Engineer: The target is a DUF6950 domain-containing protein from Burkholderiales.

Target sequence: MTELDDFVNARRAIPFEYFQHDCAHVAADWVKARTGHDALAPLRGEGAPLDGGSLLRALRFVRQAGGGADARASFIAAGEFLLGPARPGLTARRGDVVLARSGAKVGRVSGYSFGICTGAHVVAPGTDRLEFLPITSAEAAWSL

Starting minibinder: NLSFFFNFLLNFLFGGFMSKKSIFDIIKKQEPGASEEEVKEAIDDAYEIARKSGDFSEEFLNEQ

Analyst: All structures and outcomes here are computed predictions, not laboratory measurements.

Engineer: The first mutant changes the binder from L to Q at position 2 and I to N at position 43. What happens?

Analyst: Binder L2 has no steady contact, and I43 only grazes target L59. The modelled interaction gets weaker. Both replacements stay just as peripheral, so their contacts don't explain the decline.

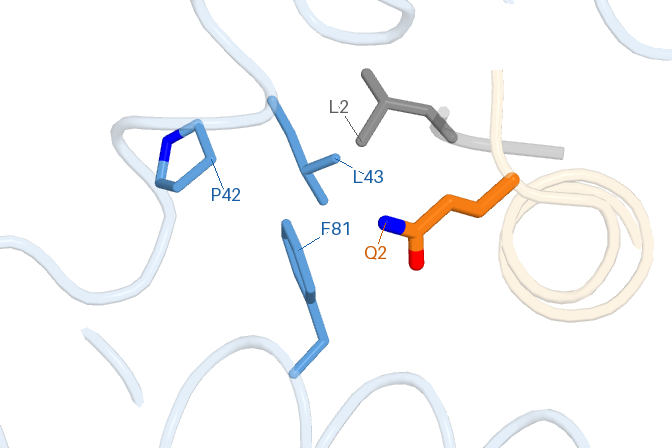
L to Q at position 2, with the old side chain gray, the new one orange, and target P42, L43 and F81 blue. Here and below, any dashes link polar atoms that lie close in one sampled model; a bond that most other predictions lack is treated as absent in the text.

Engineer: What about F to L at position 17 with Q to L at position 30?

Analyst: F17 lies against target residues 104 to 107 and T127, while Q30 hydrogen-bonds to the target backbone at G53 and L55. This is a poorer predicted binder. Neither leucine finds a lasting partner, and leucine's side chain cannot replace those hydrogen bonds, which may explain the loss.

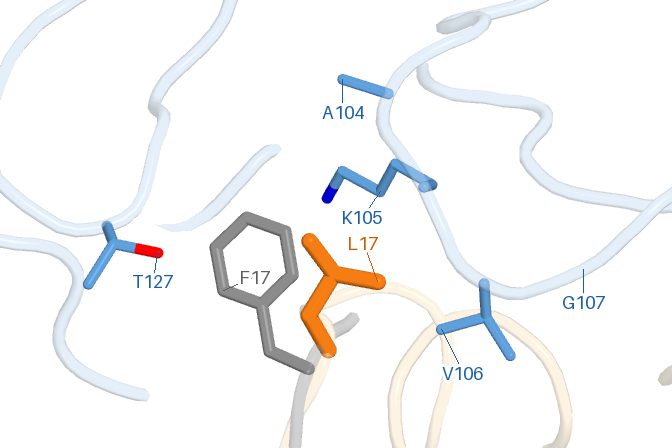
F to L at position 17, with target A104, K105, V106, G107 and T127.

Engineer: And F to M at position 6 with F to D at position 8?

Analyst: In the binder's first helix, F6 touches target F61 and A65, and F8 meets target A24, L43, F75, A78 and F114. Predicted binding is about the same. The binder shifts, with M6 contacting target L43, P49 and F61 and D8 hydrogen-bonding to target S74, perhaps offsetting the missing rings.

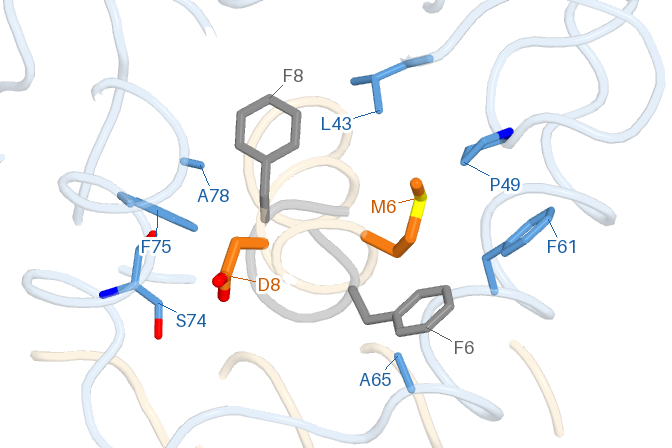
F to M at position 6 and F to D at position 8, with target L43, P49, F61, S74 and F75.

Engineer: How do N to F at position 7 and F to M at position 56 fare?

Analyst: N7 hydrogen-bonds to target S74 and the G68 backbone, and F56 rests on target V109 and S110. Expected affinity hardly moves. F7 lies against target G67, S74 and F75, possibly trading hydrogen bonds for packing, while M56 meets target R108 and V109.

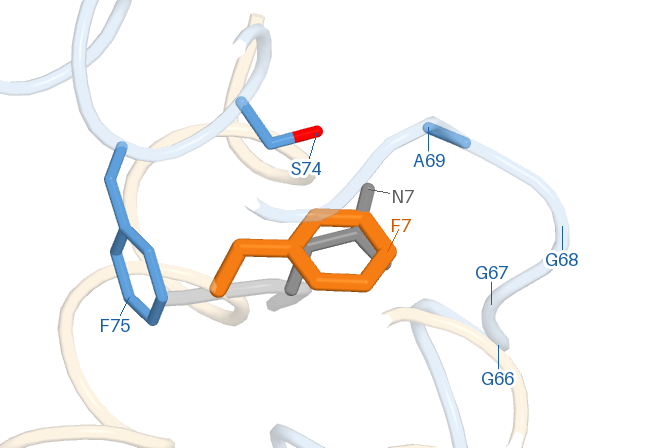
N to F at position 7, with target G67, G68, S74 and F75.

Engineer: What comes of F to I at position 5 and F to L at position 12?

Analyst: F5 contacts target L43, F81 and L82, and F12 contacts target Y18, F19 and D22. The modelled interaction is essentially unchanged. I5 now touches only target P49, and L12 only target F19. The contacts don't show why this is tolerated.

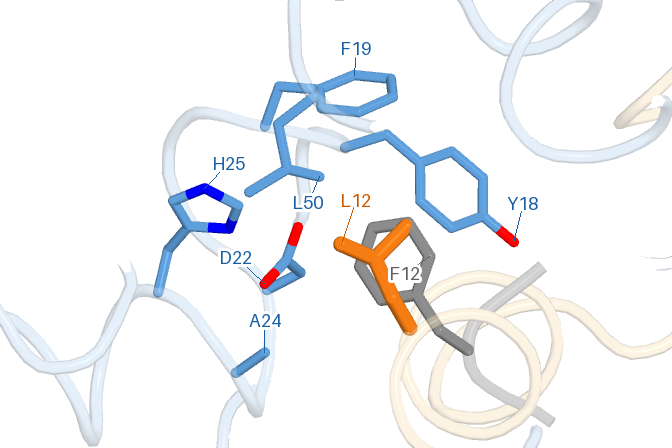
F to L at position 12, with target Y18, F19 and D22.

Engineer: What about G to W at position 15 and D to R at position 55?

Analyst: Both are loop residues, G15 skimming target residues 106 to 109 and D55 skimming target D70, A71 and S110. Predicted affinity holds level, so the starting sequence remains the working design. W15 reaches target F16, C23 and the P125 backbone, and R55 forms a backbone hydrogen bond with target S110, without evident benefit.

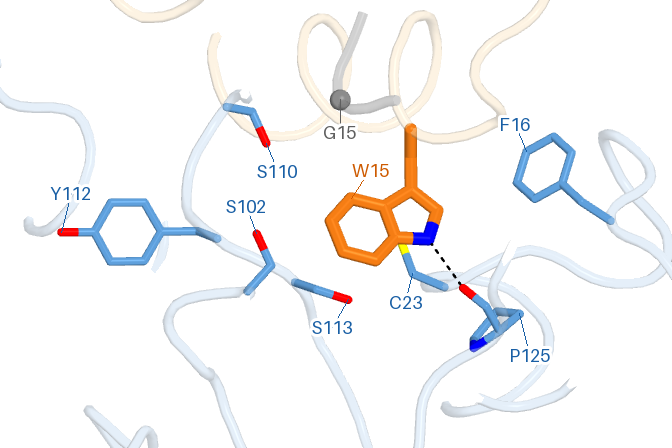
G to W at position 15, with target F16, C23, S113 and P125.

Engineer: And L to I at position 9 with S to D at position 57?

Analyst: L9, in the first helix, touches only target P49, and S57 shares a backbone hydrogen bond with target V109. This mutant is predicted to bind far more tightly and becomes the working design. I9 nestles among target P49, L50, A58, F61 and V62, while D57 forms a salt bridge with target R108. A closer hydrophobic fit and charge pairing could both contribute.

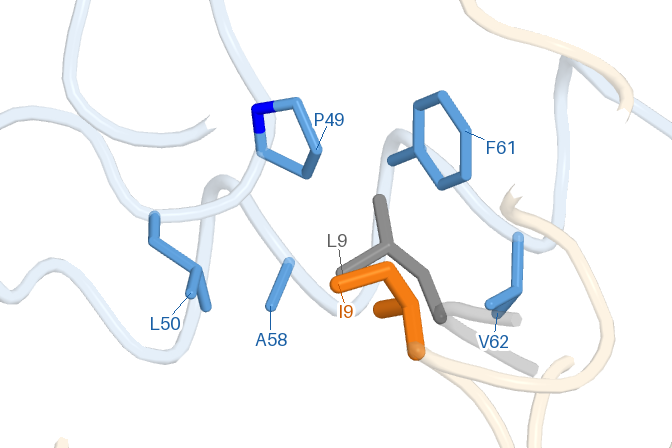
L to I at position 9, with target P49, L50, A58, F61 and V62.

Engineer: From there, what do L to K at position 2 and F to W at position 14 do?

Analyst: L2 now contacts target A48 and F61, and F14 touches target V109. The pair is expected to reduce affinity. W14 gains no partner and K2 merely brushes target A65, so losing leucine's hydrophobic contacts may be the cost.

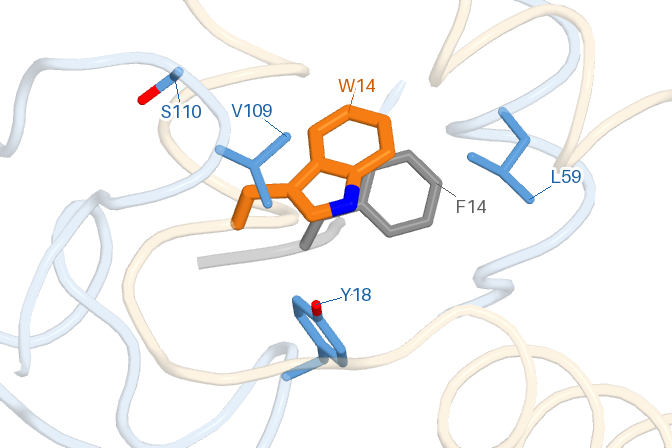
F to W at position 14, with target Y18, L59, V109 and S110.

Engineer: How about F to W at position 5 and I to V at position 43?

Analyst: F5 sits among target L43, F61, A78, F81 and L82, while I43 hardly reaches target L59. The modelled interaction gets much weaker. V43 settles against that leucine, but W5 loses target F61 and A78, suggesting the larger ring fits this patch poorly.

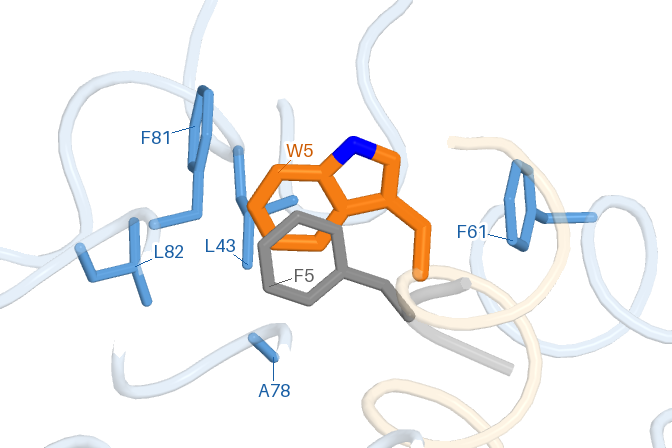
F to W at position 5, with target L43, F61, A78, F81 and L82.

Engineer: What if F to L at position 12 comes with E to W at position 38?

Analyst: F12 now spans target Y18, F19, D22, L50, L55 and A58, and E38 grazes target R60. This is a far poorer predicted binder. L12 keeps only target Y18 and D22, while W38 leans on target L56 and R60. The same leucine is tolerated in the earlier mutant, so either F12 matters more now or W38 is costly.

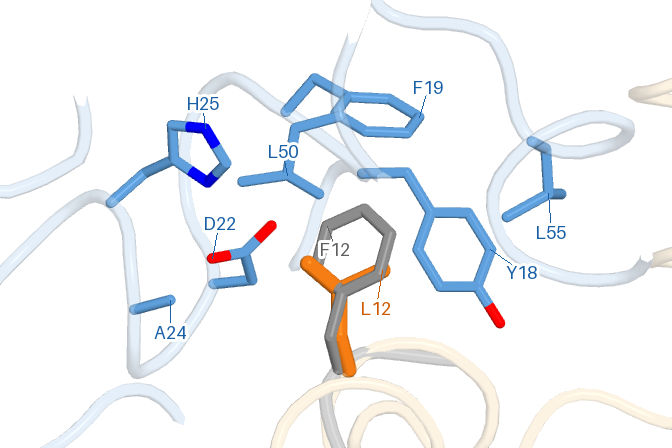
F to L at position 12, with target Y18, F19, D22, L50 and L55.

Engineer: And S to V at position 3 with D to W at position 45?

Analyst: S3 skims target F61 and A65, and D45, in the third helix, forms a salt bridge with target R63. The mutations are predicted to weaken binding greatly. The binder shifts, V3 grazes target S74, and W45 lies against target V62 and R63. The lost charge pair is a plausible cause.

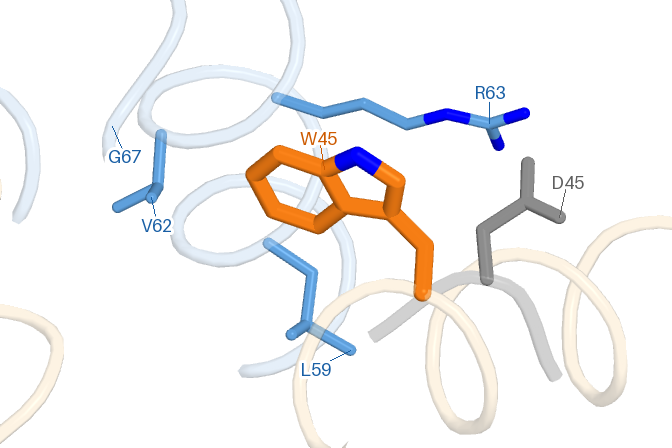
D to W at position 45, with target L59, V62 and R63.

Engineer: What follows from G to Q at position 15 and A to L at position 42?

Analyst: G15 just brushes target F16, and A42 touches target L59 and R63. The pair is expected to enhance affinity, and both join the working design. Q15 contacts target F16, D22 and C23, hydrogen-bonding to the cysteine's backbone, while L42 adds target R60. Both longer side chains probably fill unused space.

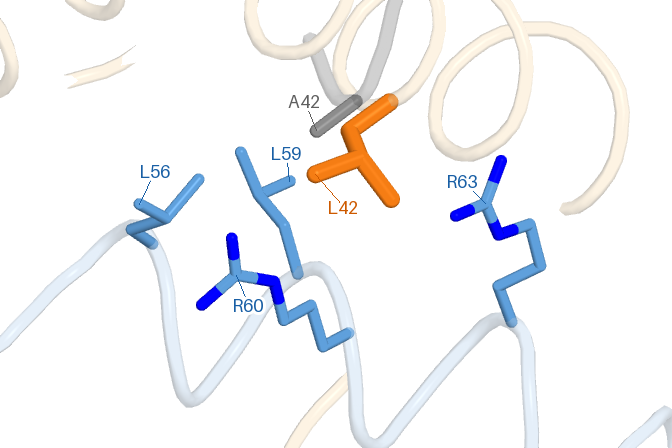
A to L at position 42, with target L56, L59, R60 and R63.

Engineer: How do S to K at position 3 and L to S at position 13 fare?

Analyst: S3 still skims target F61 and A65. L13 rests on target A58, L59 and V62, its backbone hydrogen-bonded to target Y18. The mutant is predicted to bind far more weakly. K3 has no stable partner and S13 only grazes target Y18. Small, polar serine likely leaves the target's hydrophobic helix face uncovered.

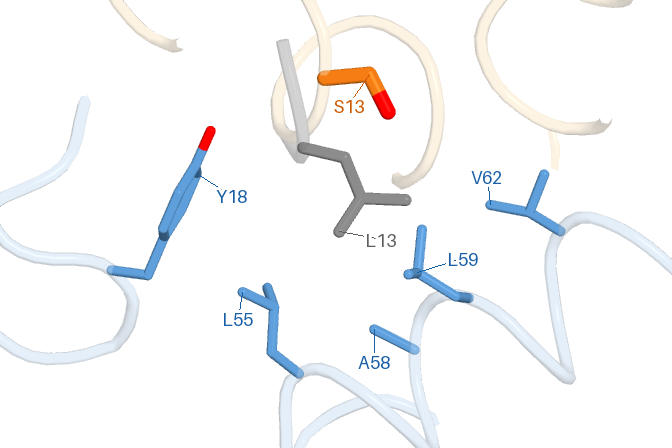
L to S at position 13, with target Y18, A58, L59 and V62.

Engineer: What about F to L at position 8 and E to M at position 31?

Analyst: F8 contacts target L40, L43, F75 and F114, while E31 hydrogen-bonds to target S54 and touches target L56. Expected affinity falls sharply. The mutant cannot be placed reliably, so its contacts are unknown. An earlier mutant tolerates aspartate at position 8, which cautions against blaming the lost ring alone.

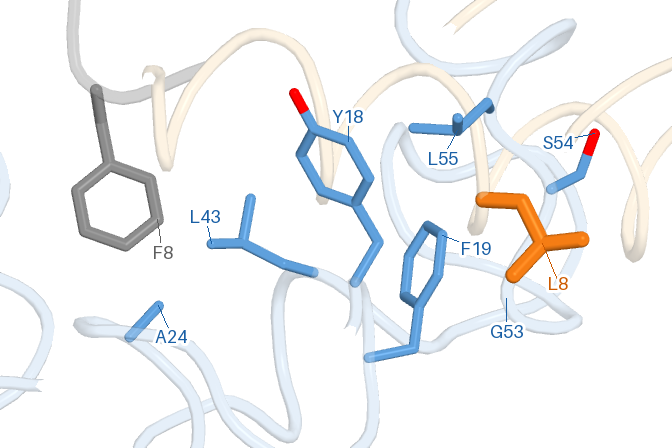
F to L at position 8, overlaid on the working design's pose, with target Y18, F19, A24 and L43.

Engineer: And F to D at position 5 with I to L at position 23?

Analyst: F5 occupies the patch around target L43, F61 and F81, and I23 lightly touches target Y18, L55 and L59. The modelled interaction gets far weaker. L23 remains marginal and D5 holds no steady contact, probably because a charge is costly to bury among hydrophobic side chains.

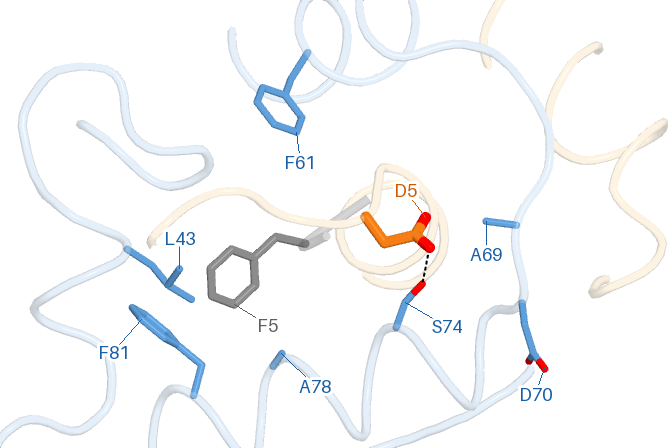
F to D at position 5, with target L43, F61, A78 and F81.

Engineer: What happens with N to H at position 7 and F to G at position 17?

Analyst: N7 touches target A71 and hydrogen-bonds to target S74, while F17 now contacts only target T127. The pair is predicted to strengthen binding and is carried forward. H7 keeps those partners and adds target F75 and a hydrogen bond to the target's G68 backbone. G17 grazes target R108. Histidine may help by combining ring packing with hydrogen bonding, while F17 has little contact left to lose.

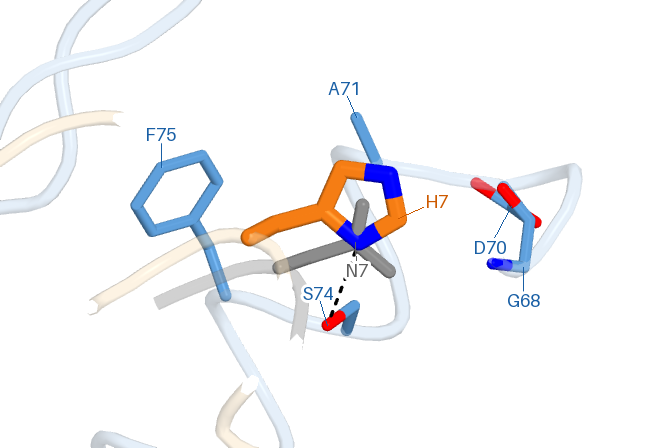
N to H at position 7, with target G68, A71, S74 and F75.

Engineer: How about H to N at position 7 with D to E at position 57?

Analyst: H7 bonds to target G68 and S74, and D57 holds target R108 through a salt bridge and a backbone hydrogen bond. This is a poorer predicted binder. N7 loses target G68 and F75, and E57 exchanges the arginine for a backbone hydrogen bond to target S110. Either loss could matter, and keeping the charge does not preserve the bridge.

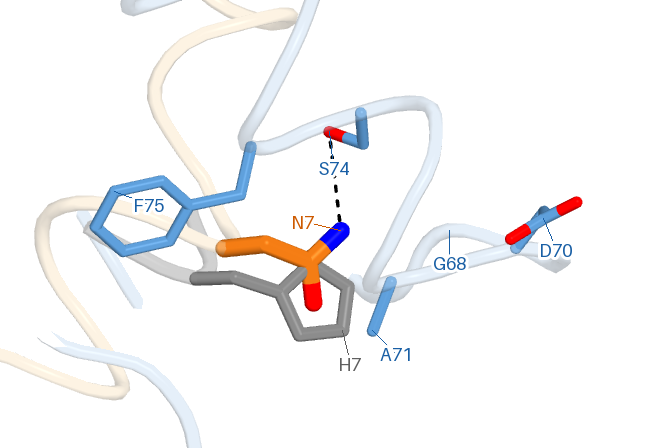
H to N at position 7, with target G68, A71, S74 and F75.

Engineer: And I to Y at position 9 with L to I at position 13?

Analyst: I9 contacts target P49, L50, A58, F61 and V62, and L13 contacts target A58, L59 and V62. The mutant is predicted to bind more weakly. I13 retains its partners, but Y9 loses target A58 and V62, hinting that tyrosine is too bulky or polar here.

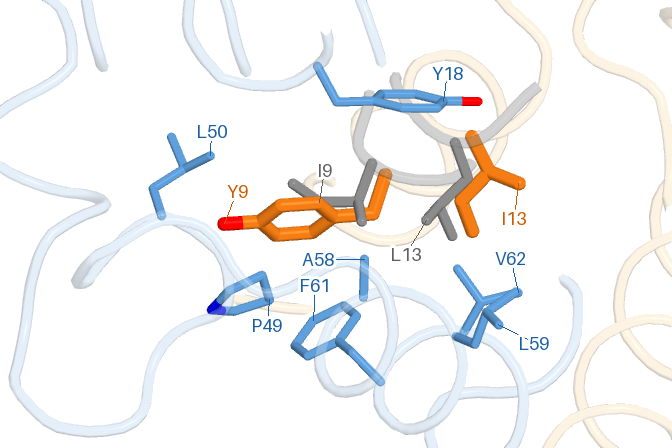
I to Y at position 9 and L to I at position 13, with target P49, L50, A58, L59, F61 and V62.

Engineer: Which design comes out best overall?

Analyst: The working design carrying H7, I9, Q15, G17, L42 and D57, a far better predicted binder than the start, with a confidently modelled interface.

Its sequence: NLSFFFHFILNFLFQGGMSKKSIFDIIKKQEPGASEEEVKELIDDAYEIARKSGDFDEEFLNEQ

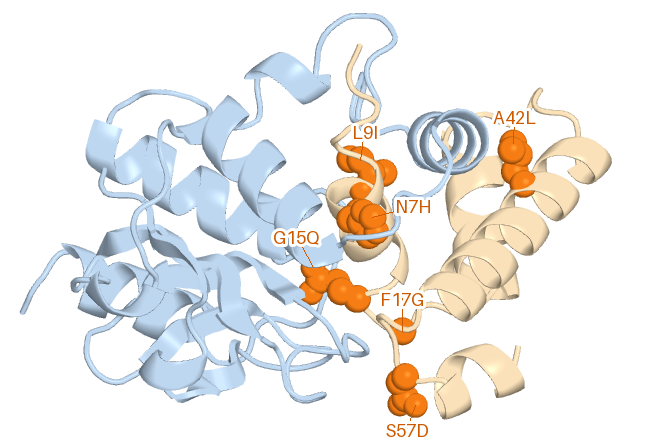
The final complex, with the target pale blue, the binder pale orange, and side chains that differ from the start as orange spheres.

Engineer: What does this target want from a binder?

Analyst: The predictions favor hydrophobic side chains in and beside the binder's first helix: F5 against target L43 and F81, I9 and L13 against target A58 and V62, and probably rings at positions 8 and 12. Around them, they favor H7 and Q15 for hydrogen bonds to the target backbone, L42 for packing, and aspartates at 45 and 57 facing target R63 and R108.

They argue against aspartate or tryptophan at binder position 5, tyrosine at 9, serine at 13, disturbing either salt bridge, and removing the hydrogen bonds of Q30 and E31. Because the mutations come in pairs, each single-position preference remains an inference.